A tyrosine sits at the heart of this site on a eukaryotic urease, between a largely nonpolar helical surface and a strand whose backbone is open to hydrogen bonding. All structures and outcomes here come from computation, not from an assay.

The target sequence: MKLSPREVEKLSLHNAGYLAQKRLARGLQLNYTEAVALIATQILEFVRDGDKTVAELMDLGKQLLGRRQVLPAVPHLLHTVQVEGTFPDGTKLITVHDAIASEDGNLKLALHGSFLPGRE

The starting design, an 85-residue minibinder: DEELEELFEGREEVFEEVKEYAEEAGGSPRDSFLYQLARNAYVNAKEALEKVKKLKEEGEDEEKAEALIEFLEDAIEFFESILNQ

In silico complex, binder last:
């Protein structure tokens, strides 16, 4: 099967997020790229679920990862995650501020959708 | 002082992979993974630079702070050049 360049790029983001979820589930600390990919893809996953506002998604993004889930340098370099999500009424920019703000993240939310056949 | 130490020790590991991906992002659509990664790195590097400059002004480890400022300024210039393609 051949995919367009845009289709390949979208799959790459989701693959990066899925790989980050697998490493998080193993108890590994994420690097910068893995942390950004996990937060961005979880936000996009919740956008696709269609039941949350931008404000709710920004708040959710702050809850995903804490300092214990990432390498020691990451909290000092990862303050903001910006992701463009497509909603029924258009494309919107979702900005998560203070992305790594707590000691521990909400791993139920961070690992949402990572395993077959998880319903929740 | 631990903030500068942790940031200094991890600086290259954090951005090394991102720079490689960002180099491929030139000309990519705004909603692409590579473009979003480069934009996020640019924003975060600028915020980190302001933080390090403040720590230097407060008399924190000047040698590490100067090295970090130089590193972050180079990273910002790199990401800016990619995002303006």
């Amino acid at each position: 099967m051949k995919l367009s360049p845009r289709e390949v790029e979208k799959l790459s983001l989701h693959n990066a997020g899925y790989l980050a979820q697998k490493r998080l589930a193993r108890g590994l600390q994420l690097n910068y790229t893995e942390a950004v990919a996990l937060i961005a893809t979880q936000i996009l996953e919740f956008v696709r679920d269609g039941d949350k506002t931008v404000a709710e998604l920004m708040d959710l993004g702050k809850q995903l990862l804490g300092r214990r889930q990432v390498l020691p340098a990451v909290p000092h370099l990862l303050h903001t995650v910006q992701v463009e999500g497509t909603f029924p009424d258009g494309t919107k920019l979702i900005t998560v501020h203070d992305a790594i703000a707590s000691e521990d993240g909400n791993l139920k939310l961070a690992l949402h959708g990572s395993f077959l056949p998880g319903r929740e | 002082d631990e903030e500068l130490e942790e940031l200094f020790e991890g600086r290259e590991e954090v951005f090394e992979e991102v720079k490689e991906y960002a180099e491929e992002a030139g000309g990519s659509p705004r909603d692409s993974f590579l473009y979003q990664l480069a934009r996020n790195a640019y924003v975060n590097a600028k915020e980190a630079l302001e933080k390090v400059k403040k720590l230097k002004e407060e008399g924190e480890d000047e040698e590490k702070a100067e090295a970090l400022i130089e590193f972050l300024e180079d990273a910002i210039e790199f990401f800016e050049s990619i995002l303006n393609q």

The tyrosine is the target's Tyr32. The binder's first helix lies against it and against target His76 and Leu77, while the second runs from target Glu9 and Leu13 to the strand spanning His79 to Glu84. Each variant is built on and compared with the template, the best design so far, which is initially the starting design. Mutations always refer to the binder.

F33L, early in the second helix, is predicted to bind far more weakly. The phenylalanine rests on target Leu13, Ala16 and Ala37, and with leucine the binder has no reliable placement. Leucine is also hydrophobic but smaller, so in this template it may fill the patch too poorly.

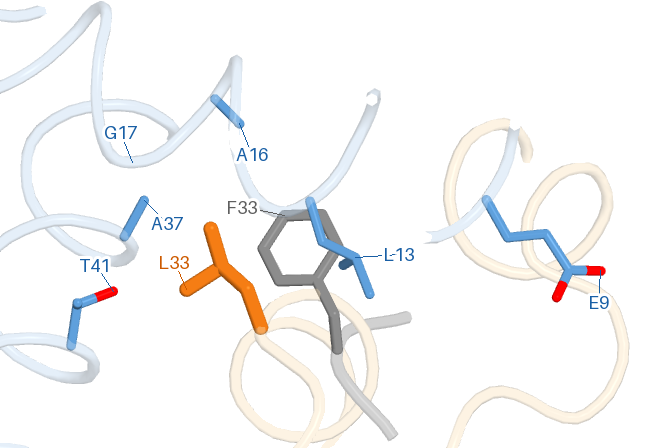
F33L near target Leu13, Ala16 and Ala37, with the old side chain gray, the new one orange and target residues blue. Here and below, any dashes link polar atoms that lie close in one sampled model; only those that persist from model to model count as bonds in the text.

With E6N and G10M in the first helix and N40Y and N44D in the second, the modelled interface deteriorates sharply, leaving no convincing complex. In the template, binder Glu6 hydrogen-bonds to target His76, and the two asparagines bond to the target strand's backbone. Tyrosine is much bulkier and aspartate lacks the amide's donor group, so either could disrupt that pairing, though neither is isolated here.

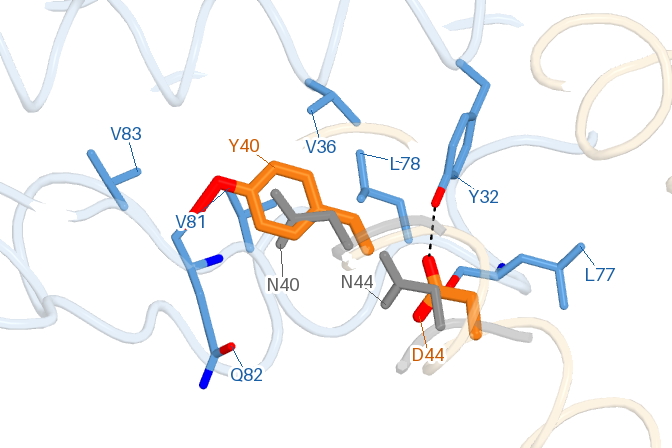
N40Y and N44D beside target Tyr32, Leu78, Val81 and Gln82.

K51N, further along the second helix, brings a large predicted loss. The lysine only grazes target His76, yet the variant cannot be placed with confidence. The contacts do not explain this result.

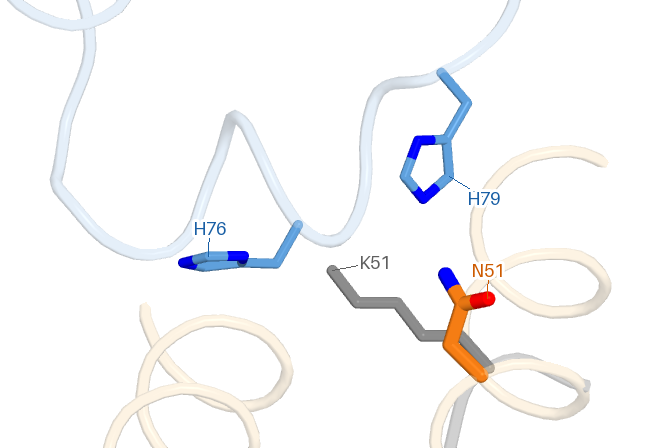
K51N laid onto the template's pose, near target His76 and His79.

The variant with G10W, V14Y and F15V in the first helix and P29E in the following loop underperforms in silico. The new tryptophan lies on target Tyr32 and Leu77, and the new tyrosine on target Tyr32 and Thr33, while binder positions 15 and 29 let go of target Tyr32 and Arg6, respectively. The binder shifts, gaining contacts near the target's N-terminus but losing the bond from its Asn40 backbone to target Tyr32. The added rings may displace the binder more than they anchor it.

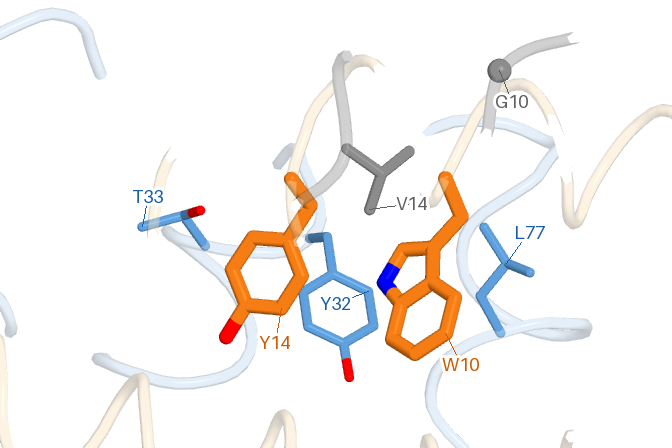
V14Y and G10W by target Tyr32, Thr33 and Leu77, with the old binder laid onto the new pose.

F33R is predicted to be very damaging, and no dependable binding mode emerges. Arginine brings a charge to the nonpolar patch of target Leu13, Ala16 and Ala37, where shedding its water would probably be costly.

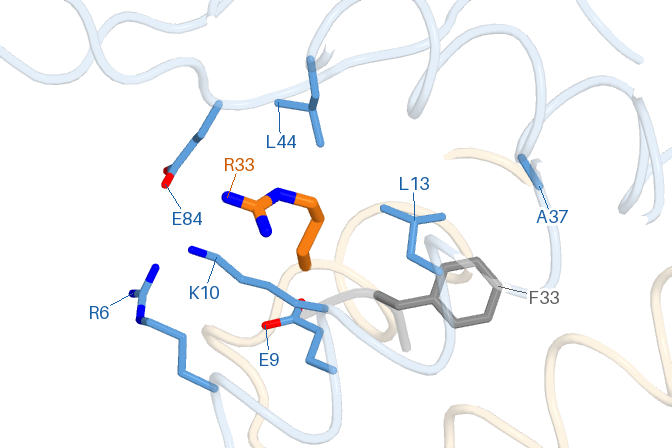
F33R amid target Glu9, Lys10, Leu13 and Ala37.

E17M in the first helix, with F33L, Q36L and V43I in the second, is predicted to bind far more tightly. Binder Leu33 touches target Ser12, Leu13 and Ala16, and its backbone bonds to that serine. Binder Leu36 covers target Val36 and Ala40, whereas the glutamine met Val83. The isoleucine keeps target Thr80 and adds Gln82, and the methionine merely brushes target Thr33. Nearby, binder Arg30 and Ser32 engage target Glu9, and binder Asp31 bonds to target Ser12.

Since F33L alone is a predicted loss, context matters: the two leucines may fit the nonpolar surface as a pair, although no single mutation can be credited. This variant becomes the template.

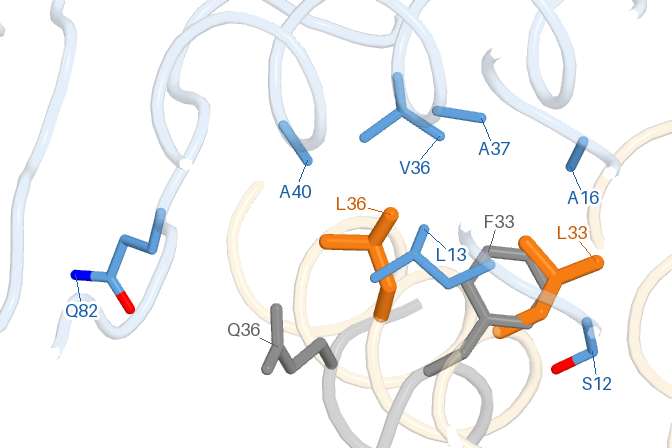
F33L and Q36L with target Ser12, Leu13, Ala16, Val36 and Ala40.

Combining E9D in the first helix, R30Q and D31E in the loop and E47L in the second helix gives a large predicted loss. Binder position 9 leaves target Ala73, and the loop gives up its salt bridge to target Glu9 and its bond to target Ser12. Binder Leu47 touches target His79 but cannot reproduce glutamate's hydrogen bonds to that residue and Thr80. Losing polar anchors at both ends of the interface is a plausible cause.

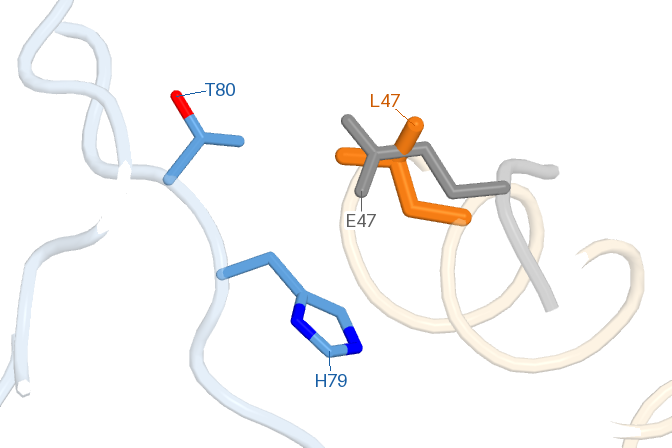
E47L next to target His79 and Thr80.

M17E, L33F, L36Q and N44S together underperform badly in silico. The first three restore starting residues, which find contacts of their own, but binder residues 30 to 32 lose contacts with target Glu9 and Ser12. The short serine keeps a bond to the backbone of target Leu77 and misses those to His79 and Thr80. Both the reversions and the shorter reach may contribute.

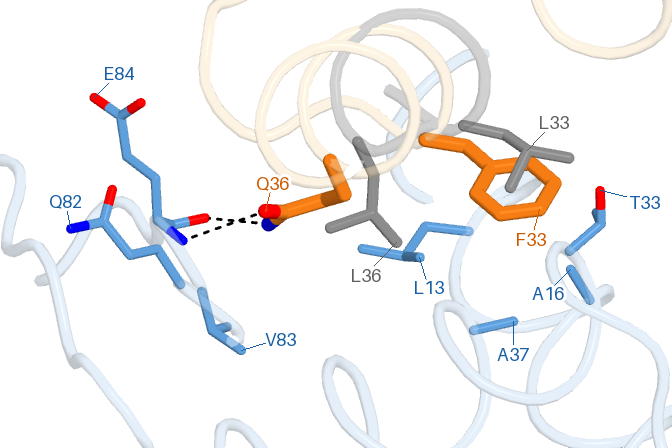
L33F and L36Q among target Leu13, Ala16, Ala37 and Glu84.

Y21G, in the first helix, is predicted to bind more weakly. The tyrosine hardly reaches target Ser12 and glycine makes no lasting contact, while binder Asn44 loses its bond to the backbone of target Leu77. With so little direct contact at stake, the cost may lie in glycine's tendency to loosen a helix.

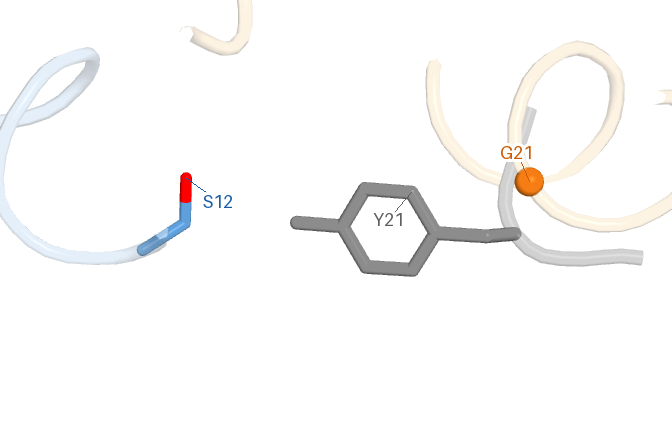
Y21G shown with target Ser12.

Under E9Q and R11K in the first helix and L37E and R39Q in the second, the modelled interface deteriorates severely, and the binder's position becomes uncertain. In the template, binder Leu37 sits on target Tyr32 and Thr33, and binder Arg39 pairs with target Glu84. Burying a carboxylate and removing a salt bridge look costlier than the milder changes facing target Ala73 and Leu77, but the effects cannot be separated.

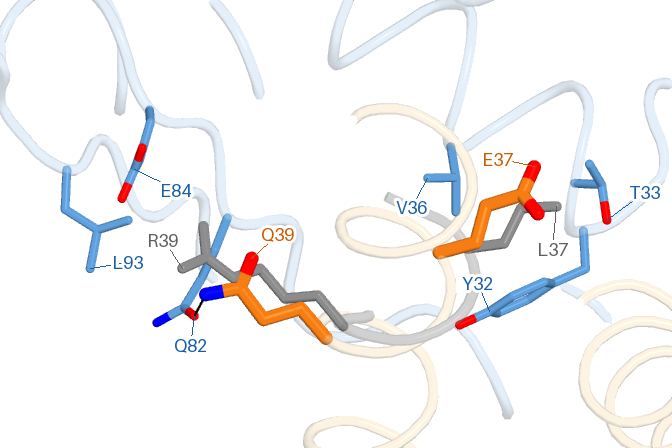
L37E and R39Q near target Tyr32, Thr33, Gln82 and Glu84.

L37H is predicted to be highly damaging. Histidine keeps target Thr33 and reaches Val36, but both the packing and the backbone hydrogen bond that leucine makes with target Tyr32 disappear. Binder Leu33 also loses its bond to target Ser12. A flat, polar ring seems a poor substitute for an aliphatic chain at the center of this interface.

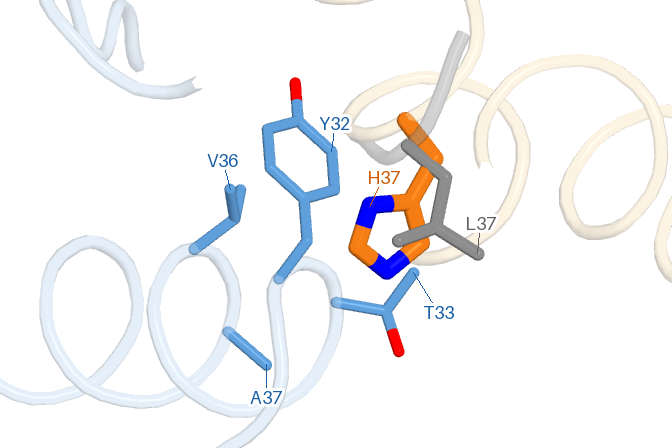
L37H alongside target Tyr32, Thr33, Val36 and Ala37.

For L7F, in the first helix, the predicted loss is large. Leucine only skims target His76, whereas the phenylalanine residue bonds to it through its backbone. Further off, binder Tyr21 picks up the target's N-terminal segment, and binder residues 30 to 32 lose contacts with target Glu9 and Ser12. A local gain apparently comes at the expense of the distant loop.

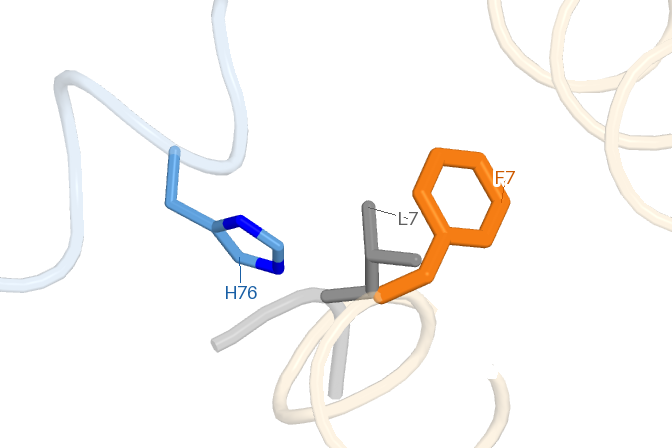
L7F beside target His76.

The variant carrying L33Q, L36V, N40R and N44K, all in the second helix, is predicted to bind much more weakly and settles into no trustworthy pose. The first two mutations reduce the hydrophobic surface offered to the target's helices. The others put long, charged chains where compact amides bond to the target strand. Either pair could account for the result.

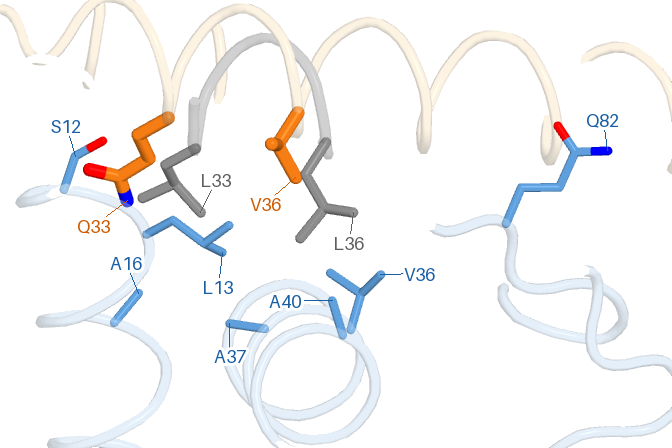
L33Q and L36V laid onto the template's pose, by target Leu13, Ala16, Val36 and Ala40.

R30Y, in the loop, underperforms in silico. Arginine lies along target Glu9 and forms a salt bridge with it, while the neutral tyrosine scarcely meets it. With no other contacts changing, the lost charge pairing is the likeliest explanation.

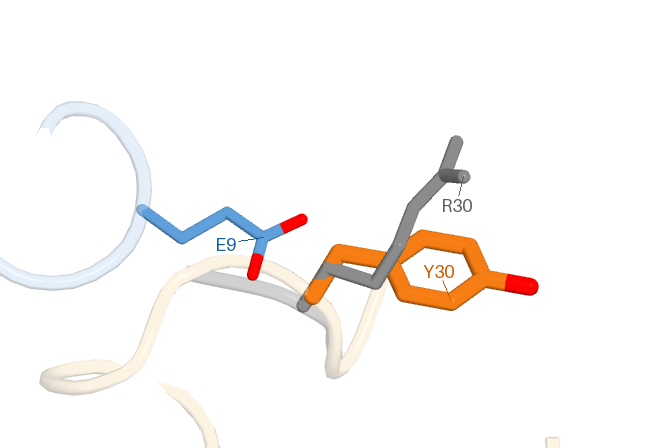
R30Y next to target Glu9.

D31E, L37E, R39D and E47K produce a steep predicted loss, with no credible complex. Binder position 39 now presents a negative charge to target Glu84, its former salt-bridge partner, and position 37 brings another to target Tyr32 and Thr33. The remaining mutations alter the side chains that bond to target Ser12, His79 and Thr80. Repulsion and charge burial may both play a part.

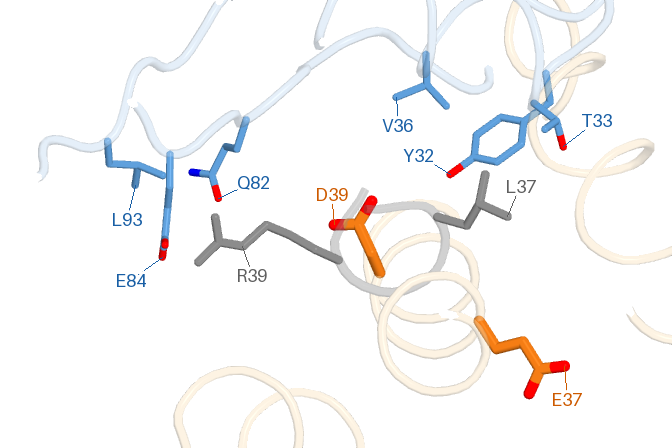
L37E and R39D laid onto the template's pose, near target Tyr32, Thr33 and Glu84.

With R11W, in the first helix, the modelled interface improves. Both side chains rest on target Leu77, but the broad indole probably suits a leucine better than a flexible, charged chain does. Binder Asn44 also trades its bond to the backbone of target Leu77 for one to target Tyr32. The mutation is carried into the template.

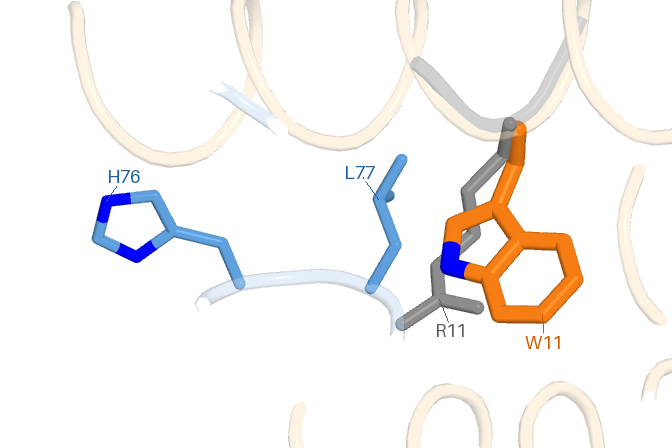
R11W with target His76 and Leu77.

L36K, in the second helix, is predicted to be damaging. Leucine covers target Val36, Ala40 and Val83, whereas lysine turns to target Leu13, perhaps to keep its charge out of that nonpolar cluster. Binder Arg30 gains a salt bridge to target Glu84, but binder Asp31 and Ser32 lose side-chain hydrogen bonds to the target.

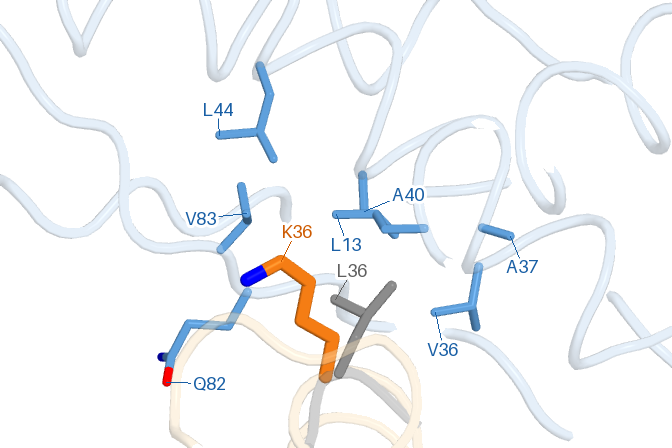
L36K among target Leu13, Val36, Ala40 and Val83.

R30Y, L36M, N40R and N44L jointly underperform by a wide margin in silico, and the binder has no clear position on the target. Methionine preserves the nonpolar character of position 36, and binder Arg30 makes little contact in this template. Suspicion therefore falls on replacing the asparagines that bond to the backbone of target His79, Thr80 and Gln82, though R30Y is itself a predicted loss in the previous template.

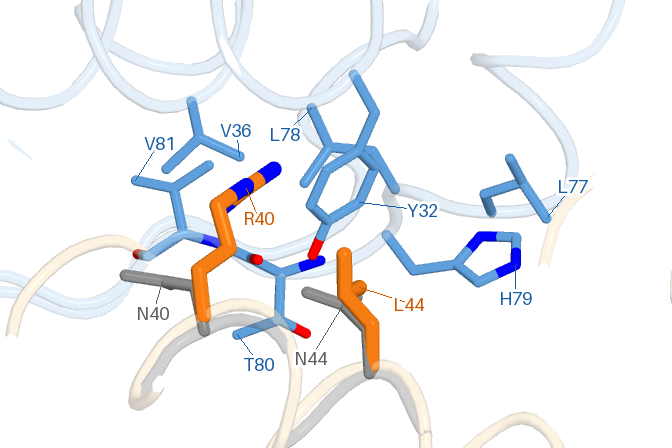
N40R and N44L laid onto the template's pose, beside target Tyr32, His79, Thr80 and Val81.

The combination of L7H, R30L, S32H and N44Q is predicted to bind far more weakly, although much of the interface survives. Binder His7 touches target His76, Leu30 remains peripheral, His32 keeps the backbone bond to target Glu9, and Gln44 still bonds to the target strand. However, target Tyr32 loses its hydrogen bonds to binder positions 40 and 44. Glutamine's extra methylene may upset that geometry, but the contacts only partly explain so large a loss.

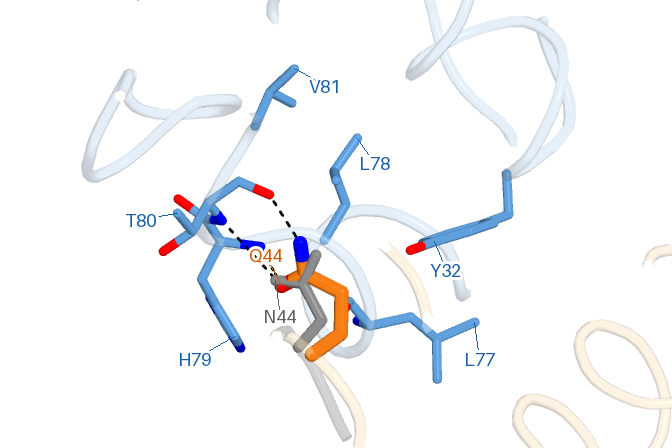
N44Q near target Tyr32, Leu78, His79 and Thr80.

The best design overall carries R11W, E17M, F33L, Q36L and V43I. Its interface is modelled with confidence, and it is predicted to bind far more tightly than the starting design.

Its sequence: DEELEELFEGWEEVFEMVKEYAEEAGGSPRDSLLYLLARNAYINAKEALEKVKKLKEEGEDEEKAEALIEFLEDAIEFFESILNQ

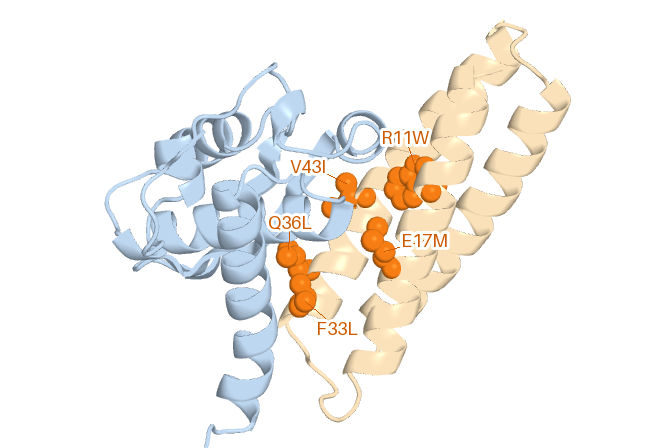
The final complex, with the target pale blue, the binder pale orange and the side chains that differ from the start as orange spheres.

Against this target, the predictions favor a binder helix that is nonpolar where it meets the target's helices and largely polar along the strand. Leucines at binder positions 33, 36 and 37 cover the surface around target Leu13, Val36 and Thr33, with Leu33 favored only alongside the mutations that accompany it. Binder Asn40 and Asn44 bond to the strand's backbone and to target Tyr32. Every variant replacing either is a predicted loss, though neither is changed alone. Beside them, binder Ile43 lies on the strand, Arg39 pairs with target Glu84, and Glu47 bonds to target Thr80.

Around that core, the predictions favor tryptophan at binder position 11 against target Leu77, and binder Arg30, Asp31 and Ser32 near target Glu9 and Ser12. They disfavor charged or polar replacements for the three leucines, glycine at binder position 21 and phenylalanine at position 7. An added contact is worth little if it unseats others, and even a peripheral residue such as binder Lys51 is not necessarily free to change.